Client: My target is a bacterial transcriptional regulator of the ArsR family. What is the site like where my 73-residue minibinder sits?

Target sequence: MDIKKAKNISFEEEAEIFKILGHPMRLKIVCGLLGEGLCVSDIEDCLGEPQPKISQHLAILRAKGIVRAEREGQNIRYRVVHPLVIKIAKLLEREKLKD

Starting binder: MTLDEYDRLSADEALEVMAEFARENPAARDAFRAFLESIRRGDDEDEILRRLARFLRVLLEDGEEFEERRAAR

Computed backbone of the complex, before any changes:
Amino acid sequence: MDIKKAKNISFEEEAEIFKILGHPMRLKIVCGLLGEGLCVSDIEDCLGEPQPKISQHLAILRAKGIVRAEREGQNIRYRVVHPLVIKIAKLLEREKLKD
Amino acid sequence: MTLDEYDRLSADEALEVMAEFARENPAARDAFRAFLESIRRGDDEDEILRRLARFLRVLLEDGEEFEERRAAR
């Protein structure tokens, strides 16, 4: 069996994730939604960005299975659920300490 | 470039946008080169993701200015 050919197939799936995270605003949102996540109003406050821009990014992230929206009373909470994205975002937070 | 325009790109085209950012930003250049070399070497997933995270850190810090310059063109 040729293991090298199997690696190429898995790289295509990872390349789509890398593309999606390659937009600075989406990357900020993903980092803010780790762990417990945030309600929409908290995302706007936490990230300092207007709601219409955030809603566009959330729509894409949800469509790609990266985040999940869950009802919390009268609010909707978003959090990251994709295992690869969680791993990347955690590594990204550790890069703050590069001194 | 708008979000819709970015999302219509193929993965290869998006990689070229990231390469353009790397050409304009020295820290991004070093991190992006290391990421691509890690892939070419066939490093394990953890090593590849560490290299990617370093590049993405620079994108978080400097990427909005870069996107604004592209949009103005």

Consultant: The site is mostly helical, with a hydrophobic patch bordered by charged side chains. Every structure and effect here comes from a computed assessment of the modelled interface, not from measurement.

Client: The first round is L60M. In the binder's fourth helix, Leu60 lies against the target's Leu27, Lys28 and Leu92.

Consultant: That is a predicted gain, and it carries forward. Met60 keeps Leu27 and Lys28 but leaves Leu92, while binder Tyr6 loses target His23. The contacts don't explain the gain, though flexible methionine may fit more comfortably.

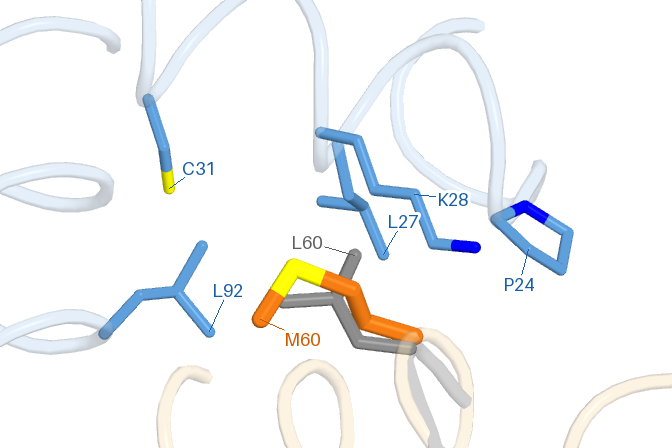
L60M beside target Leu27, Lys28 and Leu92, with the old side chain gray, the new one orange and target residues blue. Here and below, any dashes link polar atoms that lie close in one sampled model; a bond that most other predictions lack is treated as absent in the text.

Client: What about R8M+R54E? Binder Arg8 grazes target Lys19, and Arg54 forms a salt bridge with target Glu95, near Lys98.

Consultant: Predicted affinity is far lower, with no reliable placement of the binder. Reversing the charge facing Glu95 may contribute, but this pair cannot separate the two mutations.

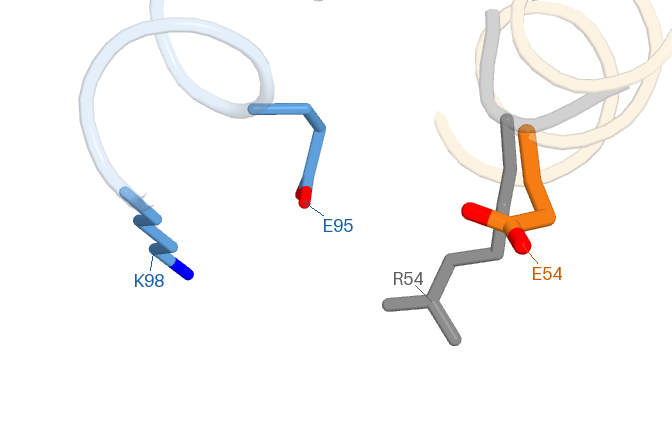
R54E with target Glu95 and Lys98.

Client: And R54E alone, replacing that same partner of target Glu95?

Consultant: The modelled interaction gets weaker, though less than with the pair. Glu54 holds no lasting contact, so the lost salt bridge probably matters. The comparison suggests that R8M added to the earlier loss.

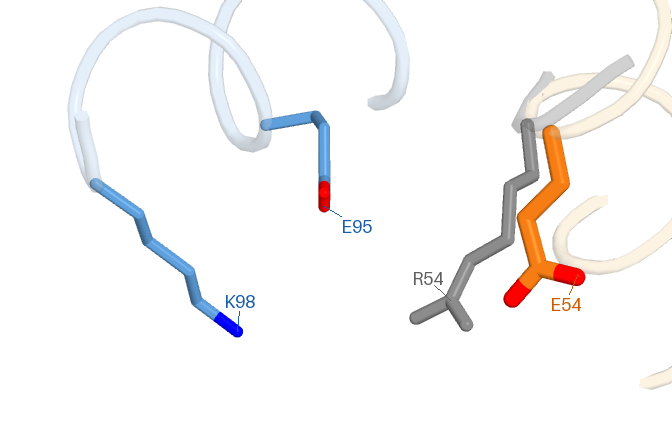
R54E as a single mutation, near target Glu95 and Lys98.

Client: How does E64L fare? In the best design so far, Glu64 on the fourth helix only brushes target Pro24.

Consultant: It brings a large predicted loss and an uncertain pose. That light contact doesn't explain it. Glu64 did pair with target Lys28 in the starting model, so its charge may be useful there.

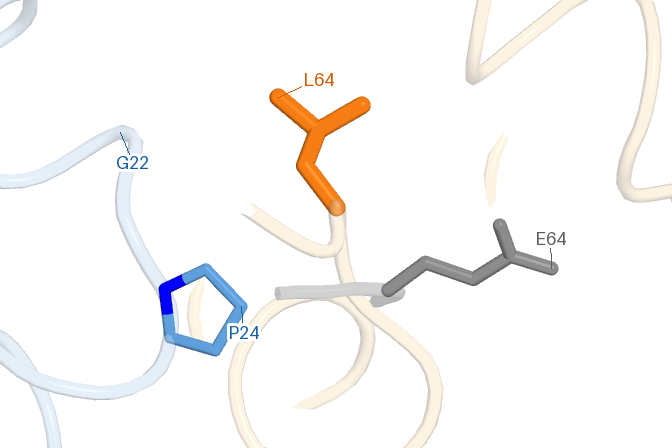
E64L overlaid on the earlier pose, near target Gly22 and Pro24.

Client: Next is L3A+R54N. Leu3, in the binder's first helix, meets target His23, Gln56 and His57, while Arg54 pairs with target Glu95.

Consultant: This is expected to reduce affinity sharply, and no dependable complex emerges. Alanine covers less surface and asparagine cannot form a salt bridge, so either could be responsible.

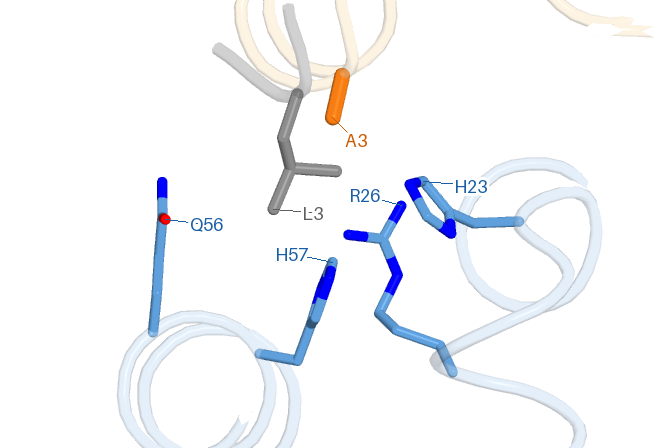
L3A with target His23, Gln56 and His57.

Client: What of Y6R+L56A? Binder Tyr6 rests on target Lys19 and hydrogen-bonds to its backbone, and binder Leu56 touches target Leu27.

Consultant: The pair is predicted to be strongly deleterious, leaving the binder's position unresolved. Arginine may be repelled by Lys19, and alanine may leave a gap beside Leu27, but their shares are unknown.

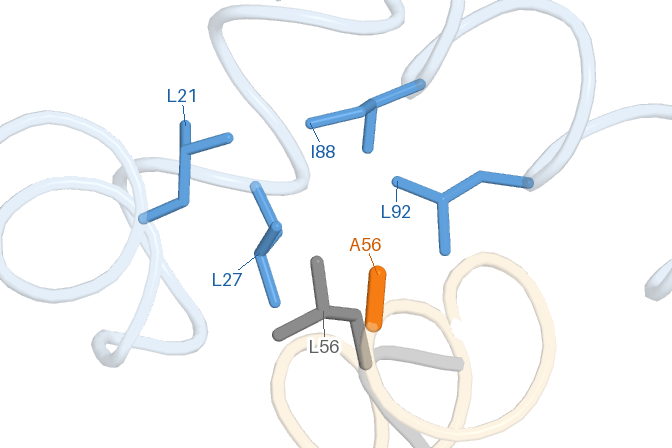
L56A overlaid on the earlier pose, among target Leu21, Leu27, Ile88 and Leu92.

Client: Y6F+M60G changes that tyrosine at target Lys19 again, along with the methionine against target Leu27 and Lys28.

Consultant: The modelled interaction gets much weaker, with no trustworthy pose. Phenylalanine keeps the ring but lacks the hydrogen-bonding hydroxyl, while glycine removes a side chain and tends to loosen helices. Both are plausible causes.

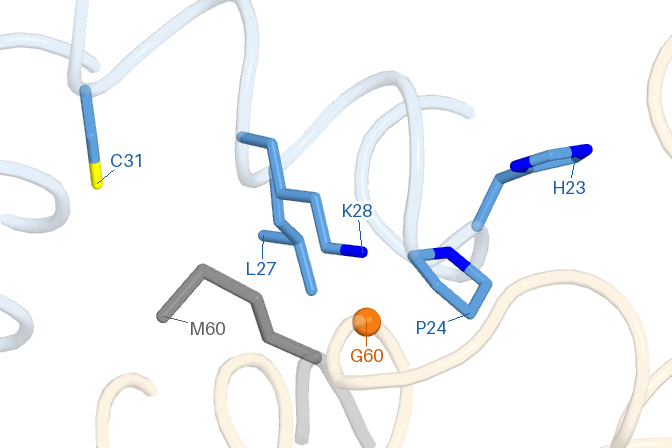
M60G overlaid on the earlier pose, near target Pro24, Leu27 and Lys28.

Client: And R54N+R57D? Binder Arg54 bridges to target Glu95, and Arg57, a helical turn away, lies along target Glu95 and Lys96.

Consultant: Predicted affinity is much lower, and the placement is unreliable. Removing two positive charges and adding a negative one probably suits the area around Glu95 poorly.

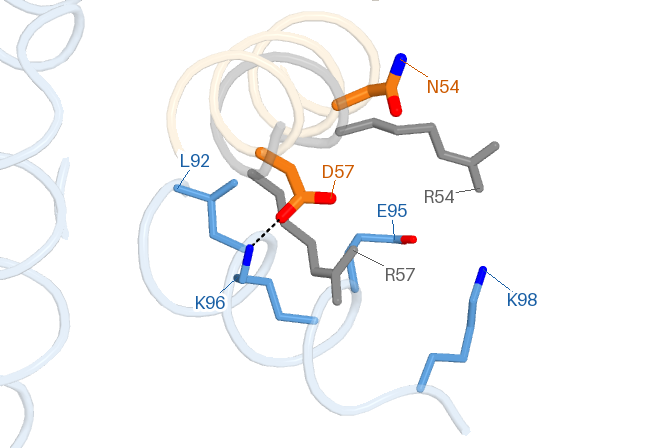
R54N+R57D with target Leu92, Glu95, Lys96 and Lys98.

Client: What happens with L3I+L49A? Binder Leu3 touches target His23, Gln56 and His57, and Leu49, on the fourth helix, touches target Leu84, Lys87 and Ile88.

Consultant: There is a predicted loss. Ile3 retains only His23, and Ala49 hardly reaches its neighbours. The binder shifts, bringing its Leu15, Met18 and Phe32 onto target Phe18, while its Arg54 loses the salt bridge and its Leu59 leaves target Pro24 and Leu27. One or both replaced leucines may help hold the alignment.

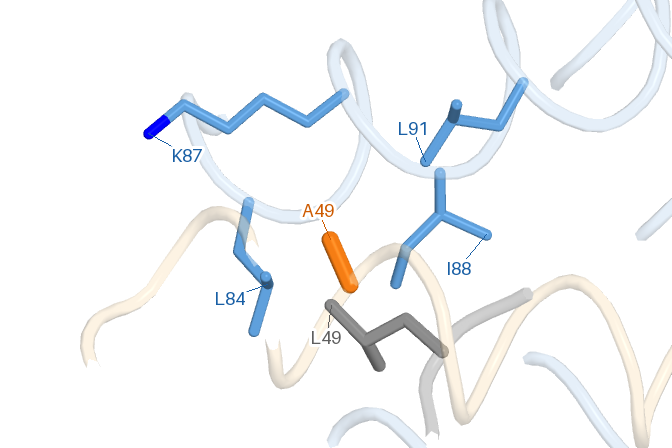
L49A with target Leu84, Lys87, Ile88 and Leu91.

Client: Then comes A11P+L56F. Ala11, in the binder's second helix, touches target Ala15, and Leu56, in the fourth, touches target Leu27.

Consultant: Predicted affinity is far higher, and both mutations join Met60 in the best design so far. Pro11 stays on Ala15, while Phe56 spans target Leu21, Gly22, Leu27, Ile88 and Leu92. Target His23 trades binder Leu3 for Glu67, and binder Asp4 loses a hydrogen bond to target Gln56. The larger ring probably fills the hydrophobic patch better, although proline's contribution cannot be separated.

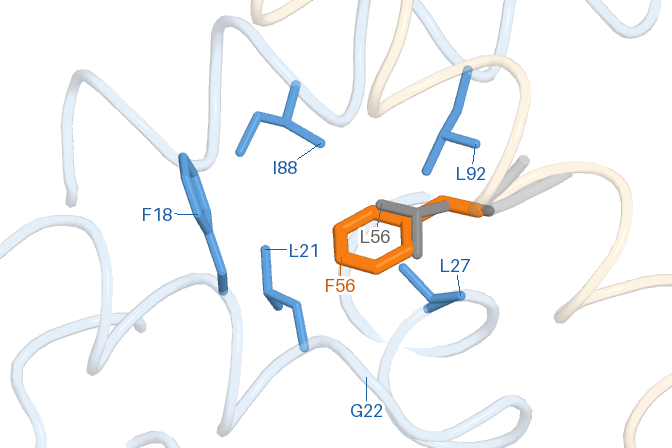
L56F among target Leu21, Gly22, Leu27, Ile88 and Leu92.

Client: What does L52F do? Binder Leu52, one turn earlier, sits against target Phe18.

Consultant: It gives a large predicted loss, without a credible pose. There may be too little room beside Phe18 for a rigid aromatic ring.

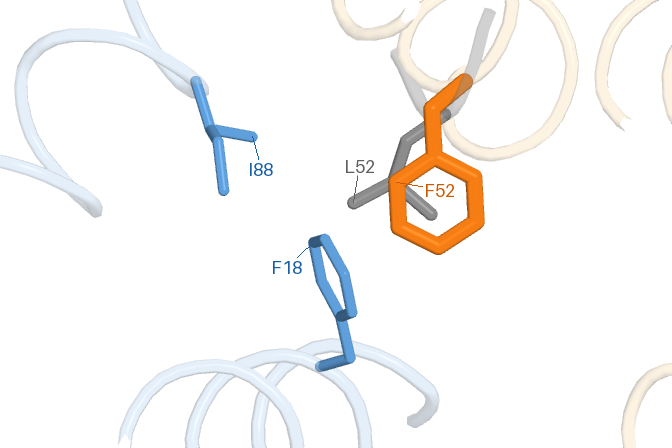
L52F with target Phe18 and Ile88.

Client: And A53L, where the binder's alanine faces target Leu91?

Consultant: That is expected to reduce affinity greatly. The complex becomes uncertain, perhaps because the helices approach too closely here to accommodate leucine.

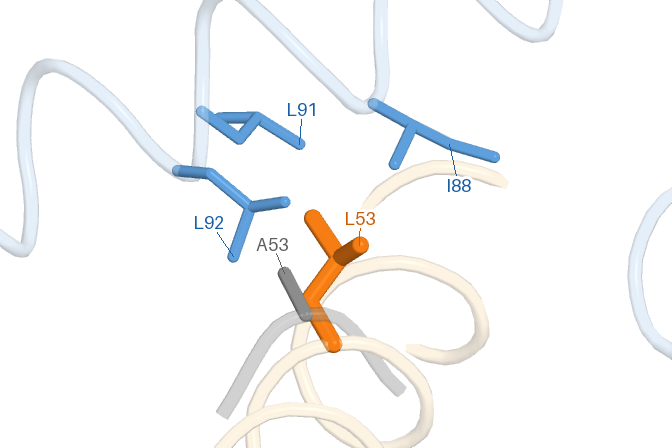
A53L with target Ile88, Leu91 and Leu92.

Client: F56D replaces the ring that contacts target Leu21, Gly22, Leu27, Ile88 and Leu92. What follows?

Consultant: The modelled interaction gets far weaker, and the binder has no clear placement. Aspartate would give up that packing and bury a charge among nonpolar groups, which is likely costly.

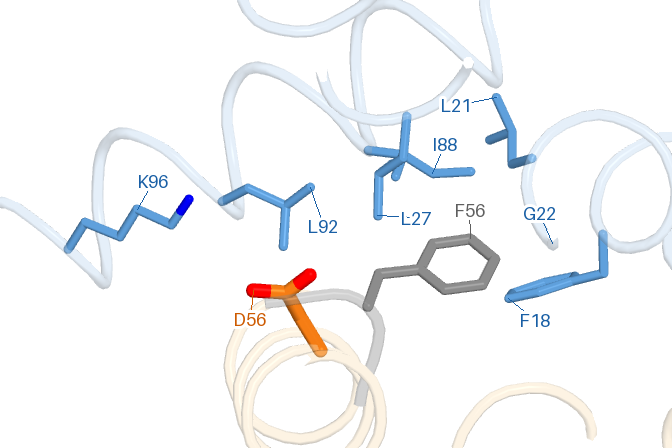
F56D among target Leu21, Gly22, Leu27, Ile88 and Leu92.

Client: How about A14V+E67L? Binder Ala14 touches target Lys19, and binder Glu67 touches target His23 and Pro24.

Consultant: The pair is predicted to be neutral and is not kept. Val14 still meets Lys19, and Leu67 keeps only Pro24. Binder Tyr6 gains contact with target Gly22 and His23, including a hydrogen bond to the Gly22 backbone, so small changes may cancel.

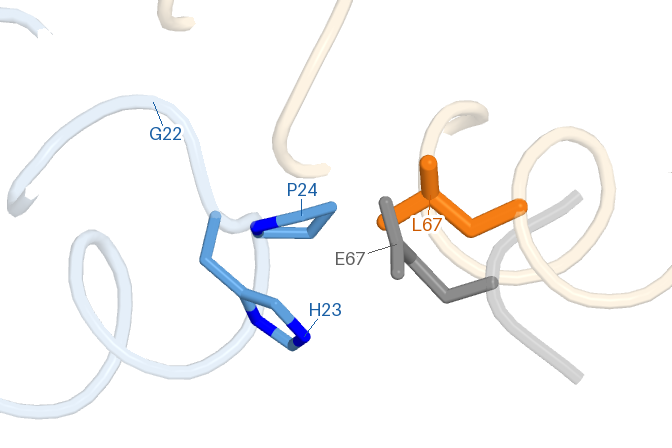
E67L with target Gly22, His23 and Pro24.

Client: Next is I39P, in the binder's third helix. Ile39 has no persistent target contact in the best design so far.

Consultant: Predicted affinity is about the same, so isoleucine stays. Pro39 also lacks a steady contact, though binder Tyr6 again gains the bond to target Gly22. Proline often disrupts helices, but may be tolerated this far from the interface.

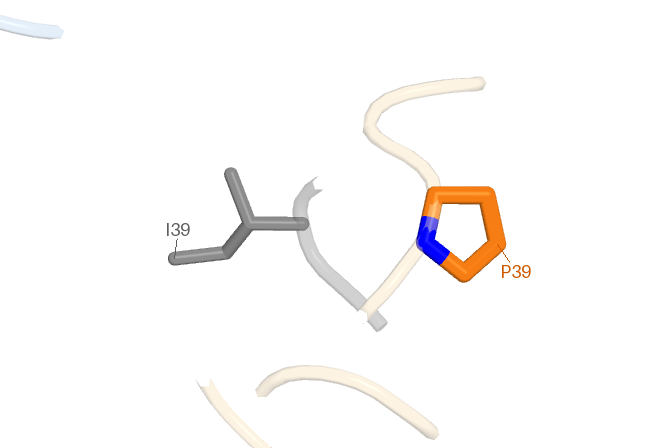
I39P with the old binder overlaid on the new pose and no target residue close enough to draw.

Client: And P11Q, replacing the binder's proline against target Ala15?

Consultant: It is predicted to be deleterious. Gln11 keeps Ala15 and hydrogen-bonds to target Glu16, and binder Tyr6 bonds to target Gly22, but binder Glu67 loses target His23. Added hydrogen bonds need not help, since water competes for them; a compact residue may suit this spot better.

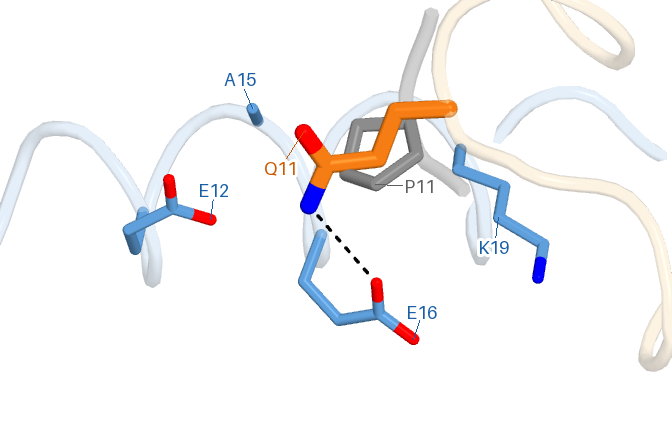
P11Q with target Ala15, Glu16 and Lys19.

Client: What about L59Y+E61S, on the fourth helix? Leu59 lies on target Gly22, Pro24 and Leu27, and Glu61 sits near the similarly charged target Asp99.

Consultant: This is expected to enhance affinity, and both carry forward. Tyr59 keeps the same neighbours, and Ser61 makes no stable contact. Binder Tyr6 and Met18 pick up target Gly22, and binder Arg57 reaches target Leu92. Broader packing, less repulsion or both could explain the gain.

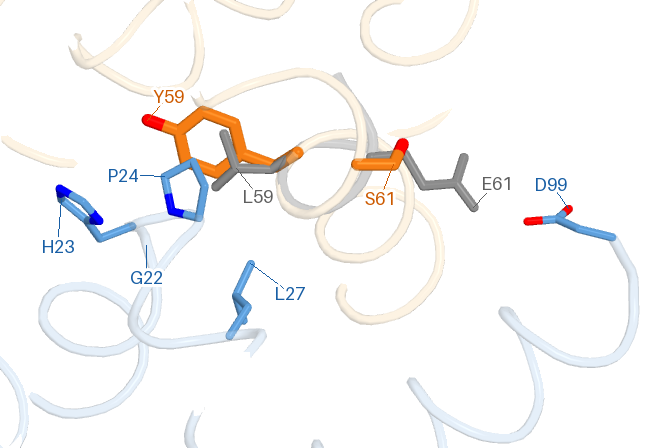
L59Y+E61S with target Gly22, Pro24, Leu27 and Asp99.

Client: How does P11D+R57S do? Binder Pro11 touches target Ala15, while Arg57 lies along target Leu92, Glu95 and Lys96 and now forms a salt bridge with Asp99.

Consultant: The predicted loss is large, and the pose is in doubt. Serine lacks arginine's reach and charge, while aspartate may be repelled by target Glu16. Neither effect is isolated.

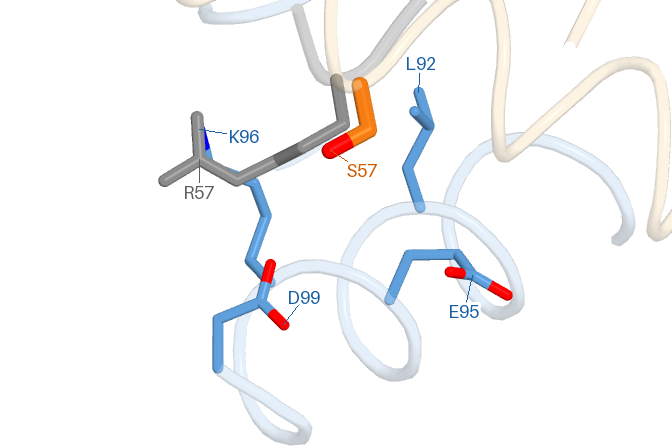
R57S with target Leu92, Glu95, Lys96 and Asp99.

Client: And Y6V+E67K? Binder Tyr6 hydrogen-bonds to the backbone of target Lys19 and Gly22, and binder Glu67 rests on target His23 and Pro24.

Consultant: Predicted affinity is far lower, with no convincing arrangement of the complex. Valine cannot make tyrosine's side-chain hydrogen bonds, and lysine reverses a charge near a rather basic stretch of the target. Either may matter.

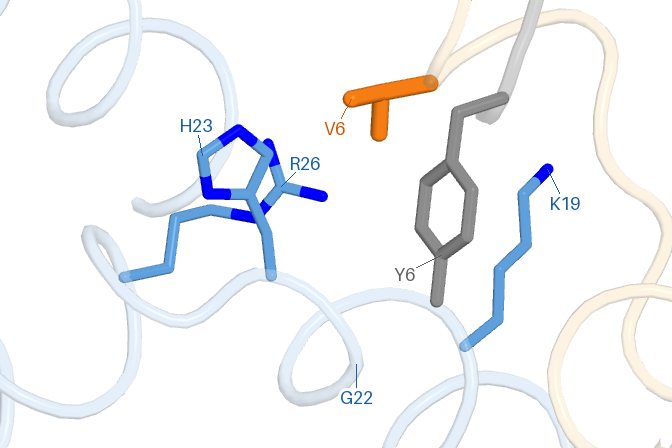
Y6V with target Lys19, Gly22, His23 and Arg26.

Client: Which design is best overall?

Consultant: The one carrying A11P+L56F+L59Y+L60M+E61S, whose interface is confidently modelled and whose predicted affinity is far higher than the starting binder's.

Its sequence: MTLDEYDRLSPDEALEVMAEFARENPAARDAFRAFLESIRRGDDEDEILRRLARFFRVYMSDGEEFEERRAAR

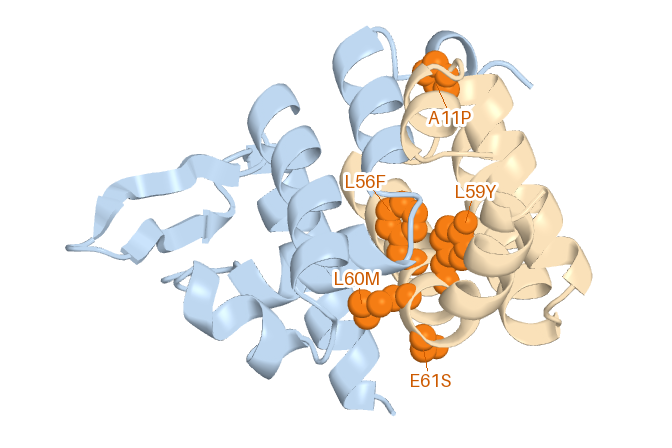
The whole final complex, with the target pale blue, the binder pale orange and side chains that differ from the start as orange spheres.

Client: So what does this target want from a binder?

Consultant: The predictions favor a closely fitted hydrophobic face on the binder's fourth helix. Phe56 covers the patch around target Leu27, Ile88 and Leu92, flanked by the binder's aromatic Tyr59 and flexible Met60. Size preferences are local: leucine suits binder positions 49 and 52, and small alanine suits 53.

Around that face, they favor complementary charges: binder Arg54 and Arg57 toward target Glu95 and Asp99, binder Glu64 toward target Lys28 and Lys53, and perhaps a neutral residue at 61. Binder Glu45 and Asp46 also pair with target Lys87, though no round tests them. Toward the binder's N-terminus, the favored design has Leu3 on target Gln56 and His57, Tyr6 bonding to the target backbone, and compact Pro11.

They argue against a negative charge at binder position 54 or 56, extra bulk at 52 or 53, leucine at 64 and glutamine at 11. Replacing Tyr6 or shortening Leu3, Leu49, Arg57 or Met60 also looks risky, though that evidence comes only from paired mutations.